The starting design was a nanobody set against a bacterial NADH-quinone oxidoreductase, possibly a single domain of that enzyme.

Target sequence: MIDRIKKKFPEVKVKVHNQKRVYLTVSRETSIPLCRFLFEEIGLRLSTATGIDTRDCFEILYHFSHDETGVIYSVKAQIPRDEPWQESLGQFYPAFKWIEREIMELLGIEFKNHPDPRPLLTAEDWPRGRYPLRRDYES

Starting nanobody: QLQLVESGGGLVQAGGSLRLSCTASGSVILMGWFRQGPGKEREFVAYIYVFTGGEYYADSVKGRFTISRDNAKNTLYLQMNSLKSEDTAVYYCAAKTEDNIEELVWGKGTRVTVSS

Co-folded model of the target and the binder:
């Protein structure tokens, strides 16, 4: 698995955290074809995704499960804070649509070419404060 | 016709803990907890996104309450620790469905009384 990924995506930074957790760090641009490779060609299942504010940049982690081995492959896309956008995988695969809408509301990352980018929260439902996962929101 | 069924309310002493549950009868995209204390308006407590698991808390409960969800059981939880008398309220489960993202669907509520 890992050798196959490195052959196709030589720039990927691989971290084997343990026997069940592998992290794959790539640029924003490479993260899209890598996720498509894992999801469509390899056939891994998308378990979830995580948005993180690291103060230096935003990160999106796409967590893919290899159900036969129980290994989780997490693609970490690094996104500049001054250009907070990601290409939507939801435009290709329905499985990504909802998690992308949630990350947009939690972190303020625009998902370009998303098939239905409507917010889930409205101002009438929730307290003020936008993007609660941003570090400046908590201070 | 989504139905939300809360449980786990009761009488607890100050400083104590309580865990609320809410089971949804159908698909939800967002779940949360609200509460209404005596003579007060209903107020937000916490929410969780169904797919990412992203959480958000009201300032008054942050660090004391933990929202979580069991996706397989379609069940929402609220772990309440370090309870105070001002936490006394009827706690309502709320959810949004894909069909009607403009409105929250409400449970009937479960009463929590914190004695001092």

Residues are numbered sequentially along each chain, not by an antibody scheme. All structures and binding effects here were computed, and none was tested by experiment.

The nanobody covered a helical patch and neighboring loops. On the helical side, binder I29, Y49, F51, T52 and E98 gathered around the target stretch from W98 to L106. On the loop side, binder L30, F34, F44 and Y47 surrounded target W126, while binder K96 formed a salt bridge with target D125. Each step mutated the best design so far, called the baseline.

## Step 1: Y49M

The predicted binding outlook for Y49M was negative. Binder Y49 had rested against target E102, L106 and L120 and hydrogen-bonded to E105. The methionine variant could not be placed reliably, so its contacts are unknown, but a flexible chain may have been a poor substitute for a flat ring.

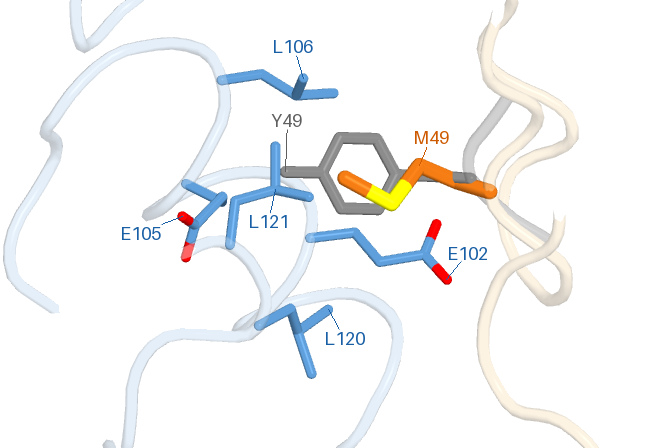
Y49M is shown with the old side chain in gray, the new in orange, and target E102, E105, L106, L120 and L121 in blue. Each close-up shows one of several predicted models, with close polar atoms joined by dashes; only those that persist from model to model count as bonds in the text.

## Step 2: Y56A

The computed verdict on Y56A was improved binding. The tyrosine had touched target P127, P132 and Y137, hydrogen-bonding to the last, whereas alanine reached only P132. Lost contacts do not explain a gain, though the ring may have cost more to accommodate than it returned. Y56A joined the baseline.

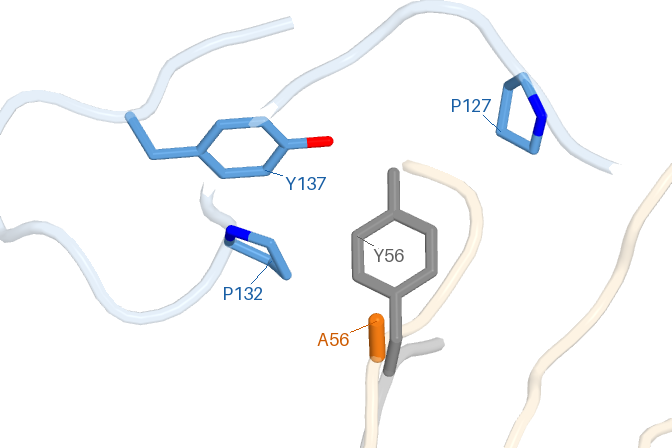
Y56A is shown beside target P127, P132 and Y137.

## Step 3: Y49F

Y49F rendered the nanobody a stronger predicted binder. Phenylalanine kept the baseline's packing against target E102, E105, L106, L120 and L121, giving up only the hydrogen bond to E105. The ring seemed to be what mattered: among these leucines, a hydroxyl may not repay the cost of shedding its water. Y49F was carried forward.

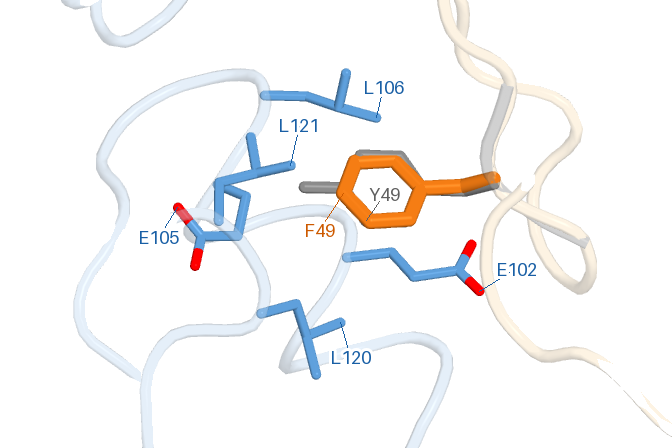
Y49F is shown among target E102, E105, L106, L120 and L121.

## Step 4: G54W

G54W appeared to leave modeled affinity lower. Glycine had only grazed target L106, while tryptophan lay against both L106 and P132. New contacts formed elsewhere, including a salt bridge from binder E98 to target K97, but binder A56 lost target P132. The bulky ring may have crowded this neighbor, or the turn may have needed glycine's flexibility. Glycine stayed.

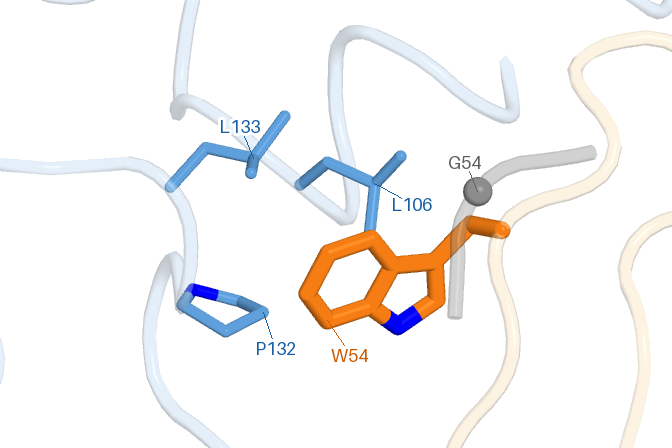
G54W is shown near target L106, P132 and L133.

## Step 5: I101V

For I101V, the expected effect on binding was roughly neutral. The shorter side chain touched target W98 instead of R118, and binder E98 gained a hydrogen bond to target W98. This looked like an even trade, and the baseline kept isoleucine.

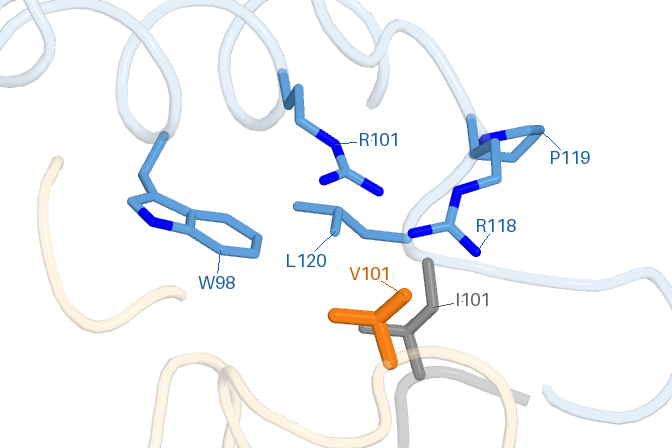
I101V is shown with target W98, R101, R118, P119 and L120.

## Step 6: Y47F

The verdict on Y47F was reduced predicted binding. The ring still met target L121 and W126 and added L106, but binder L30 lost its contact with target W126. No hydrogen bond to the target had been seen for this hydroxyl, so its role may have been to position the surrounding cluster. The swap favored at binder position 49 did not transfer here, and Y47 remained.

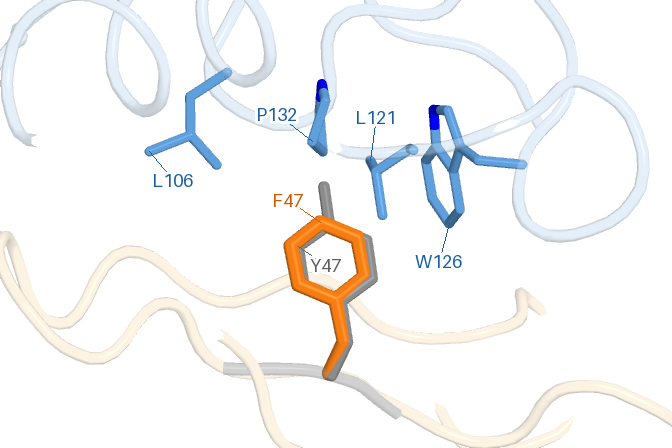
Y47F is shown with target L106, L121, W126 and P132.

## Step 7: L104N

L104N made the nanobody bind more tightly in the prediction. Leucine had leaned on target D125 and W126, while asparagine stayed against W126 and hydrogen-bonded to it. Binder K96 exchanged its bonds to target D125 and the L120 backbone for a hydrogen bond to target T122. The backbone of binder I101 also bonded to T122, and binder Y47 reached target P127.

A small amide plausibly suited this partly polar loop better than leucine did, although the benefit cannot be assigned to any one bond. L104N entered the baseline alongside Y49F/Y56A.

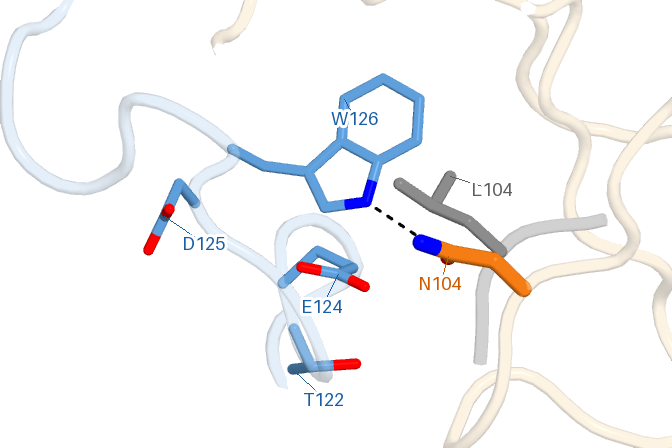
L104N is shown beside target T122, E124, D125 and W126.

## Step 8: A56Y

A56Y, which restored the original residue, seemed to lower predicted affinity. Tyrosine spread beyond target P132 to P127, R130 and Y137, while binder Y47 lost target L106. As in step 2, the larger footprint was the less favored, perhaps because the ring disturbed how nearby residues sat. Alanine was retained.

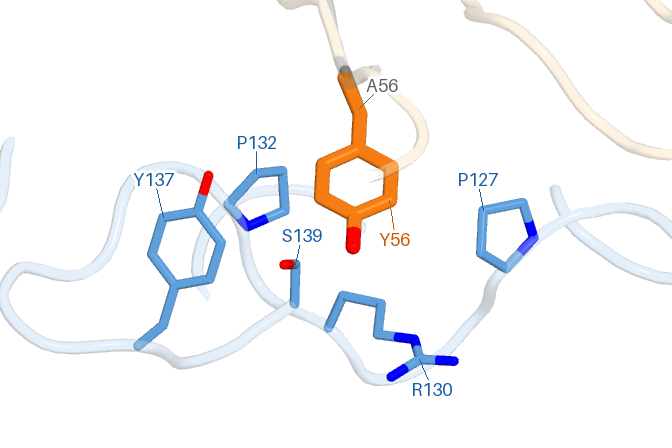
A56Y is shown with target P127, R130, P132, Y137 and S139.

## Step 9: F51I

The modeled binding outlook for F51I was unfavorable. Isoleucine preserved the backbone hydrogen bonds to target T48 and E102 and the packing against W98 and E102. It also picked up target I99, which binder T52 lost. With contacts so similar, the cause is uncertain, but a flat aromatic face may fit beside target W98 better than a branched chain. F51 stayed.

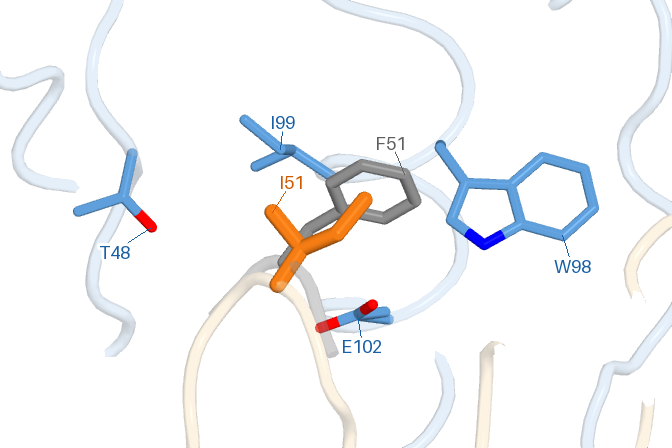
F51I is shown among target T48, W98, I99 and E102.

## Step 10: I29L

For I29L, the computed verdict was weaker binding. Both isomers touched target W98. Elsewhere, binder E102 lost its salt bridge to target R118, and binder D59 gained a hydrogen bond to target S139. Moving the side chain's branch point may have altered the fit, but the contacts offered no clear explanation. The mutation was dropped.

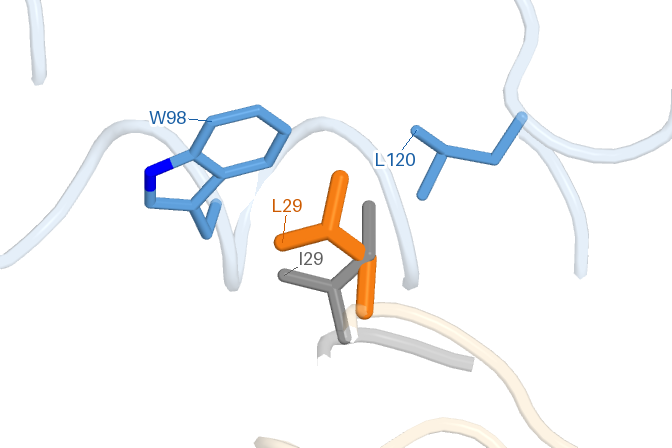
I29L is shown near target W98 and L120.

## Step 11: T52Y

T52Y rendered the nanobody a far weaker predicted binder. Threonine had nestled against target I99 and E102, bonding to E102 through both side chain and backbone. Tyrosine extended to target T50, I103, L106 and L133 and bonded to the G51 backbone. However, the side-chain bond to target E102 disappeared, as did the backbone bond from binder F51 to target T48. The large ring probably pushed a closely fitted turn out of place, and threonine was kept.

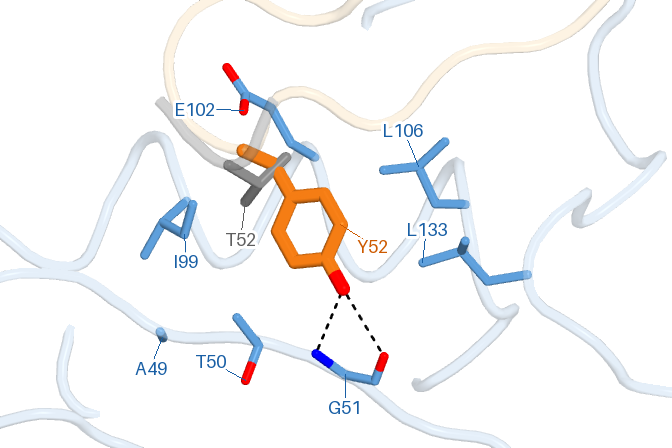
T52Y is shown with target T50, G51, I99, E102, L106 and L133.

## Step 12: G32M

It appeared that G32M left computed affinity lower. Glycine had scarcely reached target W126, whereas methionine pressed against D125. Binder K96 and N104 gained polar contacts with target D125, and binder A56 met target W126. Yet binder L30 and F34 both lost that tryptophan, and binder F44 lost target P127. The added bulk seemed to unseat the target loop from its hydrophobic cradle, and G32 remained.

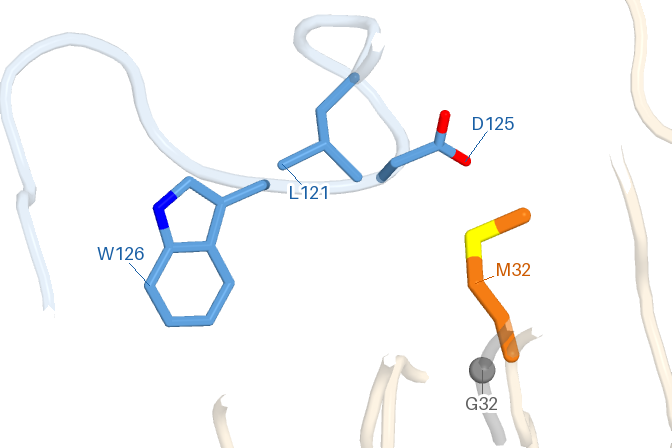
G32M is shown beside target L121, D125 and W126.

## Step 13: F49K

The predicted outlook for F49K was strongly negative. Phenylalanine had filled the site lined by target E102, E105, L106, L120 and L121, and the lysine variant yielded no trustworthy arrangement. The glutamates might seem to invite a positive charge, but the results for methionine, tyrosine and lysine together suggested a preference for a nonpolar ring. F49 was retained.

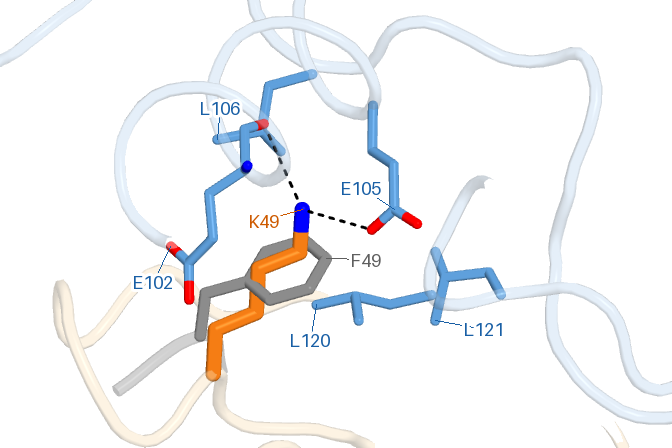
F49K is shown with target E102, E105, L106, L120 and L121.

## Step 14: E55T

The verdict on E55T was essentially unchanged modeled binding. Either residue only brushed target L106 and P132, consistent with a peripheral position. Contacts shifted elsewhere, including loss of the salt bridge between binder E102 and target R118, which cautions against blaming that loss alone in step 10. The baseline kept glutamate.

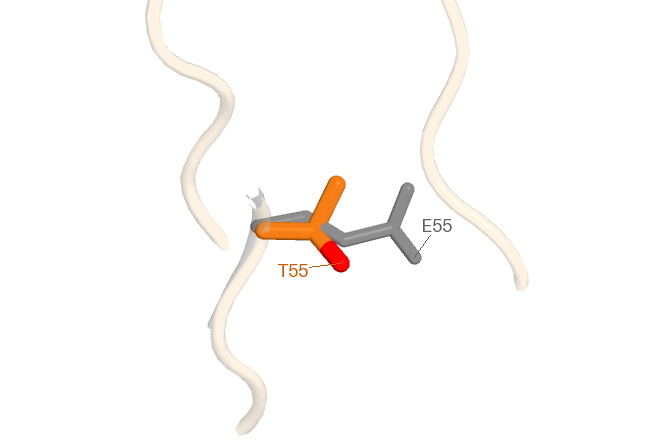
E55T is shown with no target residue close enough to draw.

## Step 15: E98L

E98L made the nanobody much less able to bind, according to the prediction. Glutamate and leucine both lay against target W98, and the only other change was a new hydrogen bond from binder N104 to target D125. These contacts do not account for so large a drop. Binder E98 had made polar contacts with target K97 or W98 in steps 4 and 5, so its carboxylate may have suited this neighborhood. It stayed in place.

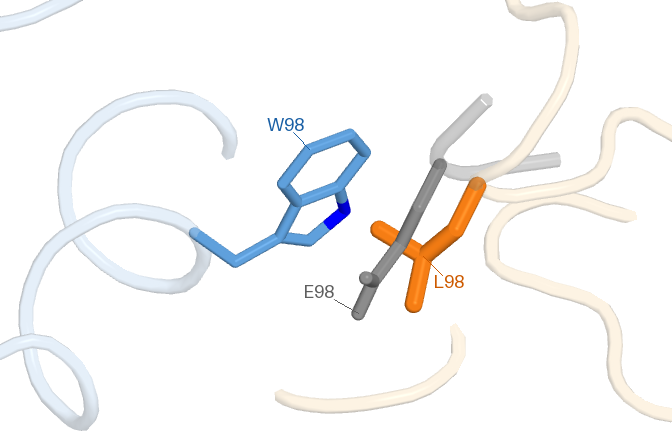
E98L is shown against target W98.

## Step 16: T52N

T52N seemed to leave predicted affinity far lower. Asparagine still hydrogen-bonded to target E102, but lost the backbone bond and lay against target T50 and L106 instead of I99 and E102. Binder K96 and I101 also lost their bonds to target T122. Polarity alone was apparently insufficient, and both replacements at this position pointed to the value of threonine's compact, branched shape. T52 was kept.

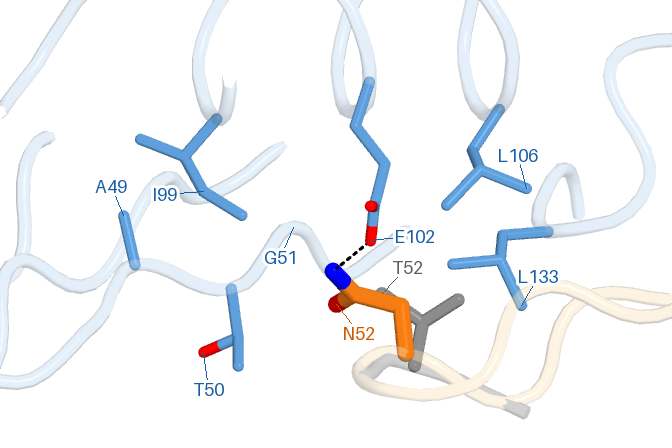
T52N is shown with the old binder laid onto the new pose, near target T50, I99, E102 and L106.

## The resulting design

The best design was Y49F/Y56A/L104N. It was predicted to bind far better than the starting nanobody, with moderate confidence in its modeled interface.

Final nanobody: QLQLVESGGGLVQAGGSLRLSCTASGSVILMGWFRQGPGKEREFVAYIFVFTGGEAYADSVKGRFTISRDNAKNTLYLQMNSLKSEDTAVYYCAAKTEDNIEENVWGKGTRVTVSS

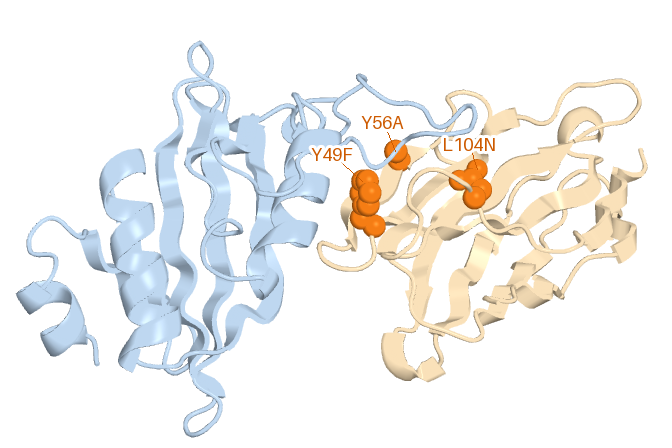
The whole complex is shown with the target in pale blue, the binder in pale orange, and the Y49F/Y56A/L104N side chains as orange spheres.

On the helical patch, the predictions favored phenylalanines at binder positions 49 and 51, and a threonine at 52 that hydrogen-bonded to target E102. Beside target W98, they preferred binder I29 and especially binder E98 over leucine.

Around the target loop bearing W126, they favored an undisturbed hydrophobic cradle of binder L30, F34, F44 and Y47, with the tyrosine's hydroxyl retained. A small amide at binder position 104 suited this loop, accompanied by bonds from binder K96 and the I101 backbone to target T122.

Binder positions 55 and 101 tolerated the substitutions tried. The predictions argued against bulk at binder positions 32, 54 and 56, even when it added contacts, and most strongly against lysine at 49, tyrosine or asparagine at 52, and leucine at 98.